Q: The target is large ribosomal subunit protein uL6: MAYKASSIIRGMIEGVTNGFIKELNIVGVGYKAAVAGKNLNLALGFSHPVNLPIPTGITVETPKPTIIIIKGIDKEQVGQFAALIRSYKMPEPYLGKGILYKDEKIIRKAGKAAGK

The starting antibody Fv, numbered sequentially along each chain, is: VH: QVQLVQSGAEVKKPGASVKVSCKASGYSITKGTISWVRQAPGQGIEWMGWIKPLIGIANYAQKVQGRVTMTTDRSTSTAYMDLRSLRSDDTAVYYCARMLPPPDPEYDEEGGFDVWGQGTTVTVSS VL: DVVMTQSPLSLPVTLGQPASISCRSSQSLVHSNGNTYLNWFQQRPGQSPRRLIYKASNRDSGVPDRFSGSGSGTDFTLKISRVEAEDVGFYYCMQSLQLPYTFGGGTKVEIK

Structure prediction before any mutation:
């Protein structure tokens, strides 16, 4: 579903190229994401899966079950949707389980205090 | 002057529905999240859910899941909370509250509930 | 769910004296970005809540400097350096790190 919409947009308007991208990584045994129709489904160890409708103007891809790529032309809309997804499983300090922005500094930096 | 102004008090019977409005002024309602909370007489504060107007997505607390719908009308800068199948233990003051995102979209919102509505008393009695 | 526990439940104070309210969370409120998402609210009699403190120690605009927040991790304190008559009411902590957002049970501040 999303890839058909993305292909059409790329051919006509992609020249604008001001499209904004957020990438999220999922860390944790059994945690995964998949796009199904117009929804993003998240398995995050809850008793029920999380099913998020994909907003108009947003394209979501899951190239691997642990990677979510969010694209759109409205930077704030992309940012808010990415933040919502991450909020369902905020990363734990130092252990890294959860949903993280790619290159999220706190988790990937060696600056963590003494293994807290 | 950022304000959230809520609709007036309601008296309802068990089984009815109530729809409370929350009109935002002084900022764009698409700038963040509107949460709904409630406070039963003499009790603490309970979060009911939120809606993010820019993306049109709501999230509800488990206790009210299935009975509540939160929506926005961006043209009137108004958020709504519709609570159905009312019970006597739904008697409370209902508040809307705002949470803005930080300037950097890679981070979560600055903090919780910087602006509150004045409250709407909903009384459910037979 | 993150459980927030406040103490004391009732706090009678003398005008001009300090007051201290404790809040404890069942798990750390430190975000991966280094911020601590703990908020304090004041609810005066008959009014809606008003935010006093956000991110554990940041005083909101217009909040008197006699209010201060401290703590990190799971243990937090709201202090009023010199209580004034207008400080009567309920005080609540709230975590905004993860859903569902949860509040402490509240602390009633009264003047003796």
């Amino acid at each position: 579903m999303a890839y058909k919409a993305s292909s059409i947009i790329r051919g006509m308007i992609e020249g604008v190229t001001n499209g904004f991208i957020k990438e999220l990584n999922i860390v944790g045994v059994g945690y995964k994401a998949a796009v199904a129709g117009k929804n993003l489904n998240l398995a995050l160890g809850f008793s029920h899966p999380v099913n998020l409708p994909i907003p108009t103007g947003i394209t979501v891809e899951t190239p691997k079950p642990t990677i979510i790529i969010i694209k759109g032309i409205d930077k704030e809309q992309v940012g808010q949707f990415a933040a919502l997804i991450r909020s369902y499983k905020m990363p734990e300090p130092y252990l890294g389980k959860g949903i993280l922005y790619k290159d999220e500094k706190i988790i990937r930096k060696a600056g963590k205090a003494a293994g807290k | 002057q950022v304000q959230l102004v809520q609709s007036g008090a309601e008296v309802k019977k068990p089984g009815a529905s109530v729809k409370v409005s929350c009109k935002a002024s002084g900022y764009s309602i698409t700038k963040g999240t509107i949460s709904w909370v409630r406070q039963a007489p003499g009790q603490g504060i309970e979060w009911m859910g939120w809606i993010k107007p820019l993306i049109g997505i709501a999230n509800y607390a488990q206790k009210v899941q299935g009975r509540v719908t939160m929506t926005t009308d961006r043209s009137t800068s108004t958020a709504y909370m519709d609570l159905r199948s009312l019970r006597s233990d739904d008697t409370a003051v209902y508040y809307c509250a705002r949470m803005l995102p930080p300037p950097d979209p890679e981070y979560d919102e600055e903090g919780g509930f910087d602006v509150w509505g004045q409250g709407t008393t909903v009384t459910v009695s037979s | 769910d993150v459980v927030m526990t406040q103490s004391p439940l009732s706090l009678p104070v003398t005008l001009g004296q300090p007051a201290s309210i404790s809040c404890r969370s069942s798990q750390s409120l430190v975000h991966s970005n280094g911020n601590t998402y703990l908020n304090w609210f004041q609810q005066r009699p008959g009014q809606s809540p008003r935010r006093l403190i956000y991110k554990a120690s940041n005083r909101d605009s217009g909040v008197p400097d006699r209010f201060s927040g401290s703590g990190s991790g799971t243990d937090f304190t709201l202090k009023i350096s010199r209580v004034e008559a207008e400080d009567v009411g309920f005080y609540y902590c709230m975590q905004s790190l993860q859903l569902p957002y949860t509040f402490g049970g509240g602390t009633k501040v009264e003047i003796k």

A: Every structure and binding change here is a computed prediction, not a measurement.

Q: Suppose heavy P101I + P102E and light S32G are present. Does the antibody become a poorer binder?

A: No, it is predicted to be a far better one. Light Ser32 gives up hydrogen bonds to target Arg86 and Glu104, and the pose shifts. Heavy Ile101 now meets target Gln80, while heavy Glu102 finds no lasting partner. Heavy Tyr107 settles against target Glu76 and Gly79, and a salt bridge forms between heavy Asp104 and target Lys75 as heavy Glu106 loses its bridge to target Lys22. No single replacement can take the credit. This mutant becomes the parent.

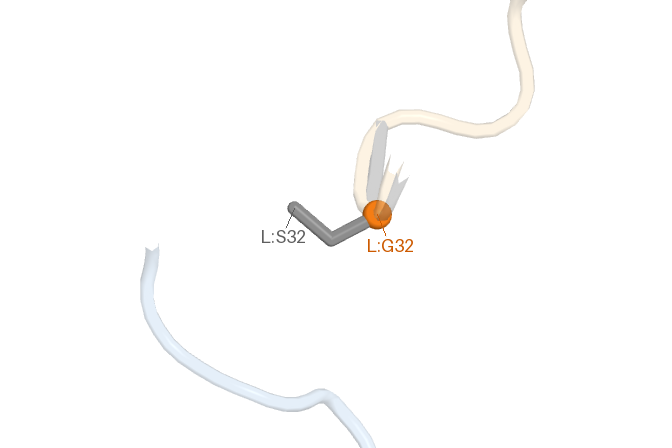
Light S32G, with the old binder laid onto the new pose, old side chain gray, new orange, and no target residue (blue in other close-ups) near enough to draw. These views use one predicted model apiece and draw its polar contacts as dashes; the description keeps to bonds found in a majority of the models.

Q: Consider heavy T30M + L54Y + Y107D. Does it raise, lower, or preserve binding?

A: It lowers predicted binding sharply. In the parent, heavy Thr30 has a backbone hydrogen bond with target Gln80, and heavy Leu54 and Tyr107 lie against the same helix. The mutant cannot be placed reliably. Tyrosine may crowd the helix, or aspartate may repel target Glu76.

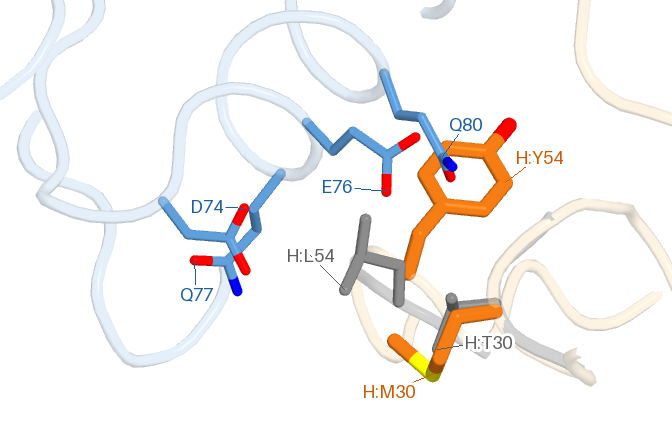
Heavy L54Y + T30M laid onto the parent's pose, with target Asp74, Glu76, Gln77 and Gln80.

Q: Does heavy T30V + L54R + E106D cost us anything in binding?

A: Yes, much of the predicted binding is lost, and the pose becomes uncertain. Heavy Glu106 only grazes the target, so suspicion falls on the other replacements. Arginine may fit poorly where heavy Leu54 rests against target Glu76, Gln77 and Gln80.

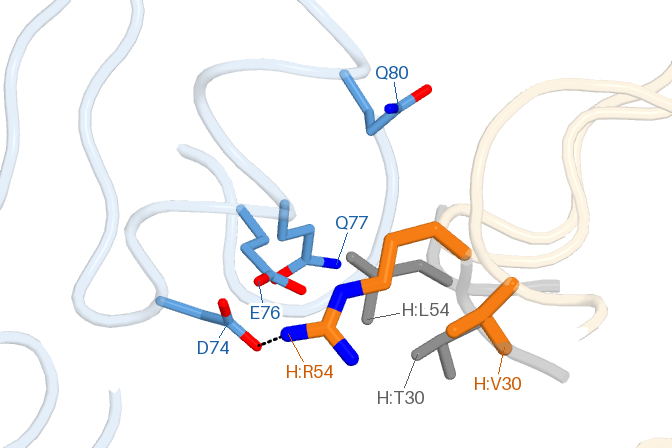
Heavy L54R + T30V, with target Asp74, Glu76, Gln77 and Gln80.

Q: What is the expected affinity change for heavy I101Q + Y107G?

A: A predicted increase. Both positions let go of the target helix around Gln80, heavy Asp104 loses its salt bridge, and the pose shifts. In exchange, heavy Trp50, Ile57 and Asn59 gain packing against target Ser87, Pro53 and Tyr88, respectively. Releasing CDR-H3 may let CDR-H2 sit better. This mutant is the new parent.

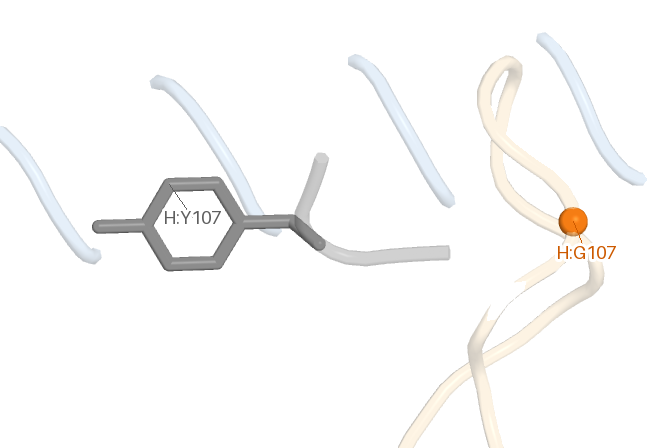
Heavy Y107G, with the old binder laid onto the new pose and no target residue near enough to draw.

Q: Suppose heavy K31Y and light N33T + G34N are present. Is the binder poorer?

A: Yes, it is predicted to be far poorer, with no dependable pose. Light Asn33 and Gly34 only brush target Ile107, whereas heavy Lys31 forms a salt bridge with target Glu76. Tyrosine cannot supply that charge, which plausibly contributes.

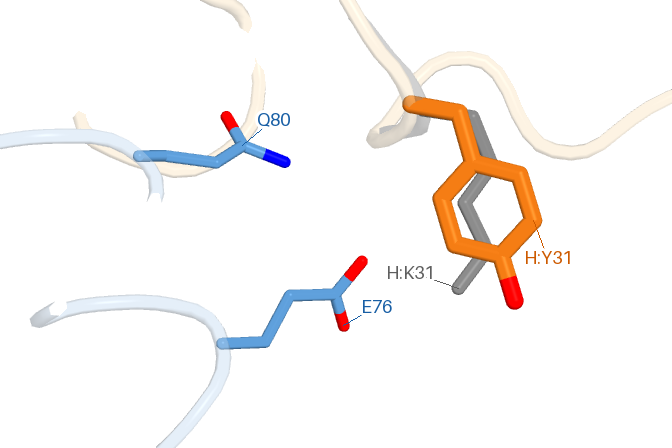
Heavy K31Y laid onto the parent's pose, with target Glu76 and Gln80.

Q: Consider heavy P103G + D104E and light V30R. Does binding rise, fall, or hold?

A: Predicted binding falls steeply. In the parent, heavy Pro103 touches target Met90 and has a backbone hydrogen bond with target Arg86, which heavy Asp104 hardly reaches. Light Val30 leans on target Pro93. The mutant's placement is unresolved, but glycine may loosen the loop, and arginine may suit a nonpolar contact badly.

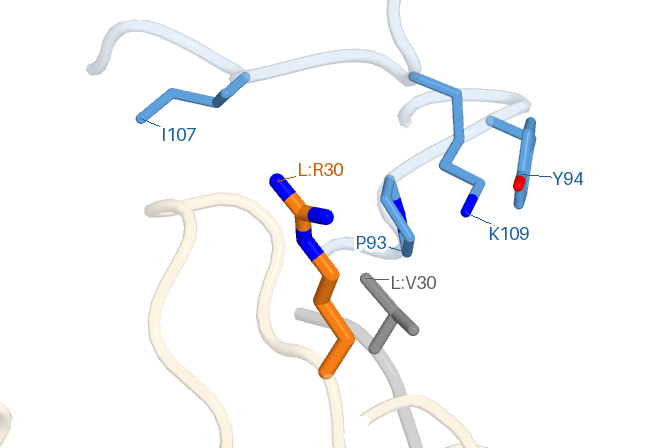
Light V30R, with target Pro93, Tyr94, Ile107 and Lys109.

Q: Does heavy G32D cost any binding?

A: Yes, a large loss is predicted, and no trustworthy pose emerges. Heavy Gly32 only skims target Gln80, so contacts alone don't explain it. The position may lack room for a charged side chain, or need glycine's backbone freedom.

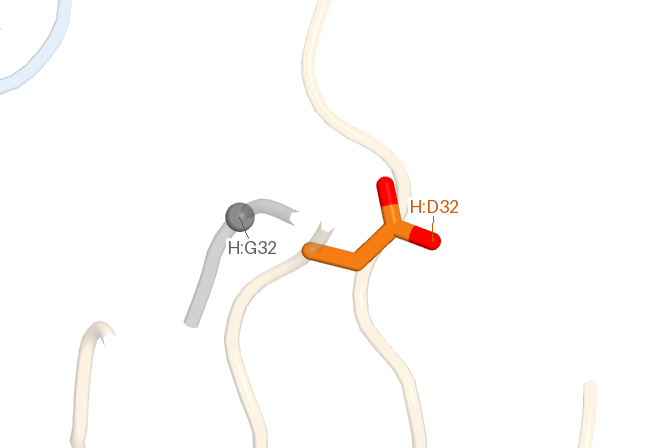
Heavy G32D, with no target residue near enough to draw.

Q: What affinity change is expected for heavy W50H + L54M?

A: A large predicted decrease, with the pose in doubt. In the parent, heavy Trp50 contacts target Leu84 and Ser87, and heavy Leu54 covers target Glu76, Gln77 and Gln80. Histidine is more polar than tryptophan and methionine more flexible than leucine; either could upset the fit.

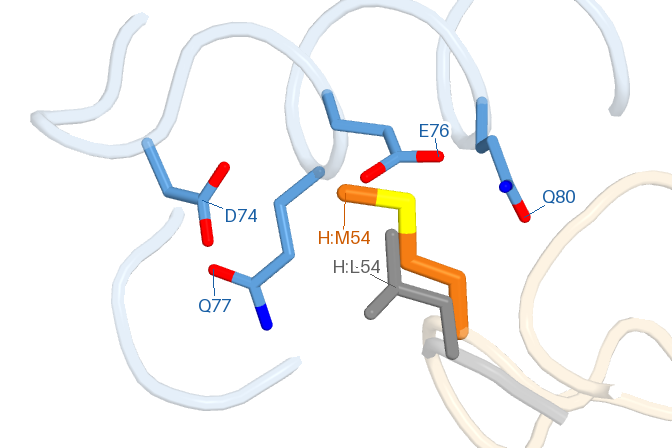
Heavy L54M laid onto the parent's pose, with target Asp74, Glu76, Gln77 and Gln80.

Q: Suppose we have heavy I57K + P103Y and light G32S. Is that a poorer binder?

A: Yes, far poorer as modelled, and it cannot be placed with confidence. Lysine brings charge to where heavy Ile57 meets hydrophobic target Pro53, Pro55, Phe81 and Leu84. Replacing heavy Pro103 may disturb its hold on target Arg86 and Met90. Light Gly32 now makes backbone-to-backbone hydrogen bonds with target Pro91 and Ile107, a close approach that serine might obstruct.

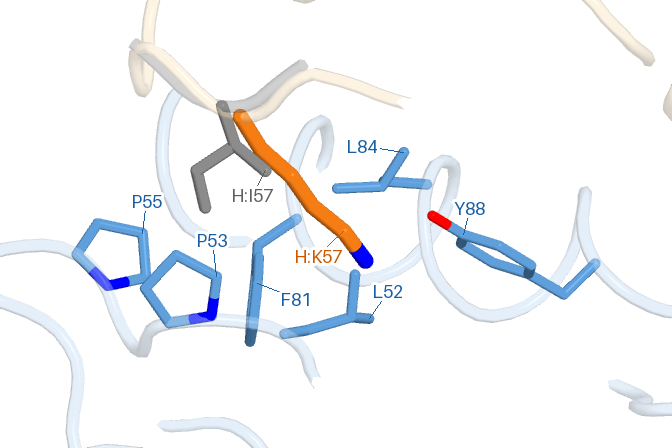
Heavy I57K laid onto the parent's pose, with target Pro53, Pro55, Phe81, Leu84 and neighbors.

Q: Consider heavy D104Y and light V30L. Do they raise, lower, or preserve binding?

A: They lower predicted binding. Heavy Tyr104 gains a backbone hydrogen bond with target Lys22 and contacts target Tyr101 and Glu104. Light Leu30 keeps target Pro93 and adds Ile107, and heavy Asp108 forms a salt bridge with target Arg86. However, heavy Pro103 loses target Arg86 and Met90, and heavy Trp50 loses target Leu84, which may outweigh the gains.

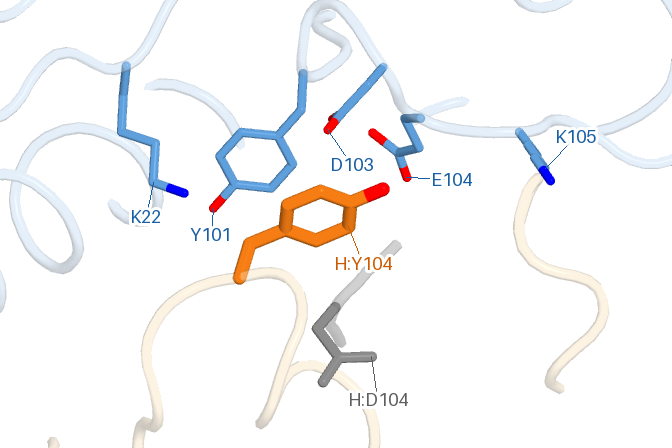
Heavy D104Y, with the old binder laid onto the new pose, beside target Lys22, Tyr101, Asp103, Glu104 and Lys105.

Q: Does heavy W50G cost us anything?

A: No, it gains predicted binding. Glycine gives up tryptophan's contacts with target Leu84 and Ser87, and other contacts lapse, including heavy Ile57's with target Phe81. But light Leu99 now hydrogen-bonds backbone to backbone with target Ser87 and rests against Tyr88. Removing the bulky ring probably lets the light chain approach. This mutant becomes the parent.

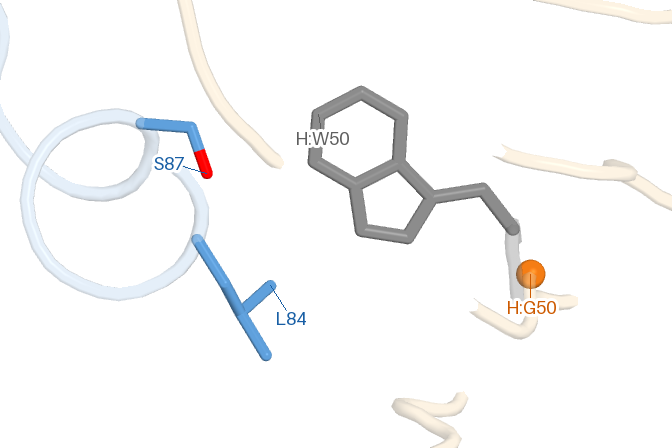
Heavy W50G, with target Leu84 and Ser87.

Q: What is the expected affinity change for heavy I57L + P103G + P105R?

A: A large computed decrease. Heavy Leu57 trades target Pro55 for Phe81, and heavy Gly103 loses target Arg86 and Met90. Heavy Pro105 lies against target Arg86, Tyr101 and Glu104; arginine keeps only Tyr101 and puts positive charge near target Lys22. Repulsion and a looser loop may outweigh heavy Asp104's new salt bridge to that lysine.

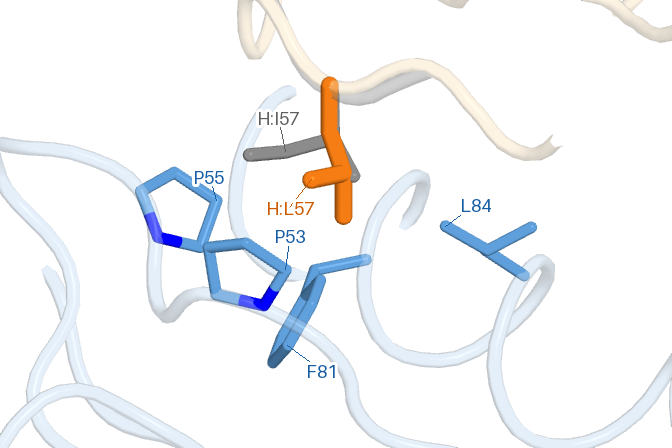
Heavy I57L, with target Pro53, Pro55, Phe81 and Leu84.

Q: Suppose heavy T30V + I55T and light V30L are present. Does binding become poorer?

A: Yes, far poorer in the prediction, which settles on no clear pose. Heavy Ile55 nestles among target Pro55, Gln77, Gln80 and Phe81, where threonine may be too small and polar. Heavy Thr30's bond with target Gln80 and light Val30's contact with target Pro93 could also be affected.

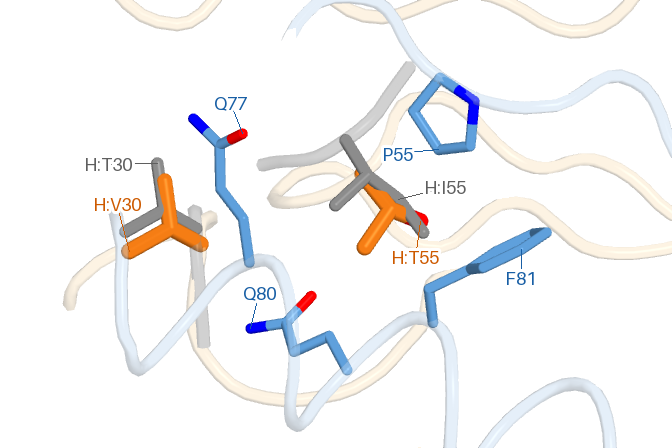
Heavy I55T + T30V laid onto the parent's pose, with target Pro55, Gln77, Gln80 and Phe81.

Q: Consider heavy T30S + I55V and light N33V. Is binding raised, lowered, or preserved?

A: Modelled binding is greatly lowered, and the pose is unreliable. Light Asn33 scarcely meets target Ile107. Heavy Thr30 and Ile55, both beside target Gln80, each lose just a methyl group. That suggests an exacting fit, though the three effects cannot be separated.

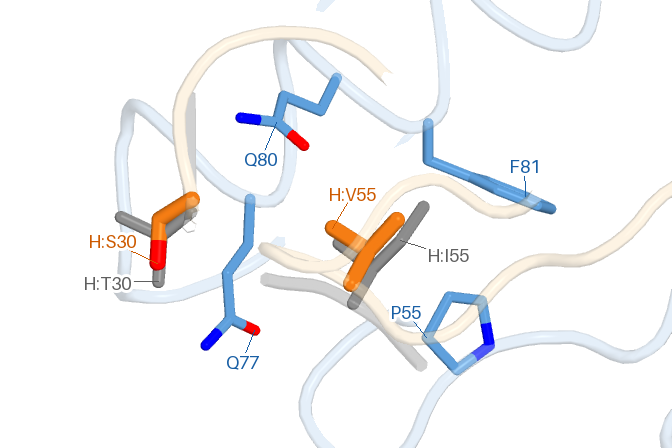
Heavy I55V + T30S laid onto the parent's pose, with target Pro55, Gln77, Gln80 and Phe81.

Q: Which design is best overall?

A: The one with heavy W50G + P101Q + P102E + Y107G and light S32G. Its interface is confidently modelled, and its predicted binding is far better than at the start: VH: QVQLVQSGAEVKKPGASVKVSCKASGYSITKGTISWVRQAPGQGIEWMGGIKPLIGIANYAQKVQGRVTMTTDRSTSTAYMDLRSLRSDDTAVYYCARMLQEPDPEGDEEGGFDVWGQGTTVTVSS VL: DVVMTQSPLSLPVTLGQPASISCRSSQSLVHGNGNTYLNWFQQRPGQSPRRLIYKASNRDSGVPDRFSGSGSGTDFTLKISRVEAEDVGFYYCMQSLQLPYTFGGGTKVEIK

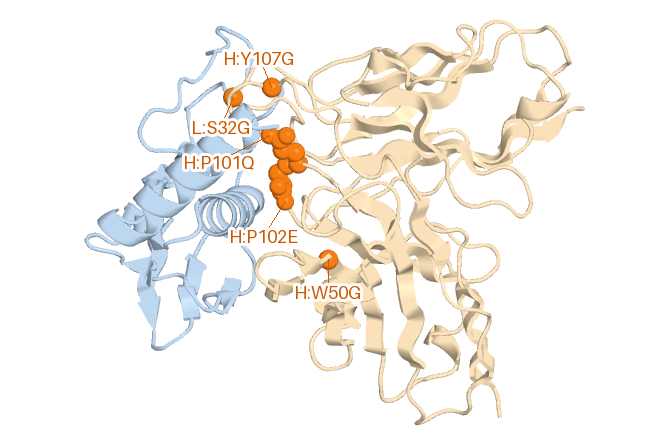
The final complex, with the target pale blue, the binder pale orange and side chains that differ from the start as orange spheres.

Q: What does this target want from a binder?

A: The predictions favor branched hydrophobic side chains at heavy Leu54, Ile55 and Ile57, covering target Pro53, Pro55 and the helix from Glu76 to Leu84. Alongside them, heavy Thr30 bonds with target Gln80, and positive heavy Lys31 pairs with target Glu76. Rigid heavy Pro103 and Pro105 suit the surface around target Arg86. Glycine is favored at heavy 50 and appears helpful at light 32, probably allowing light-chain backbone bonds with target Ser87, Pro91 and Ile107.

They disfavor aspartate at heavy 32. On the less direct evidence of combined replacements, they also disfavor charging or reshaping heavy 54, 55 and 57, and replacing heavy Thr30, Lys31, Pro103 or Pro105.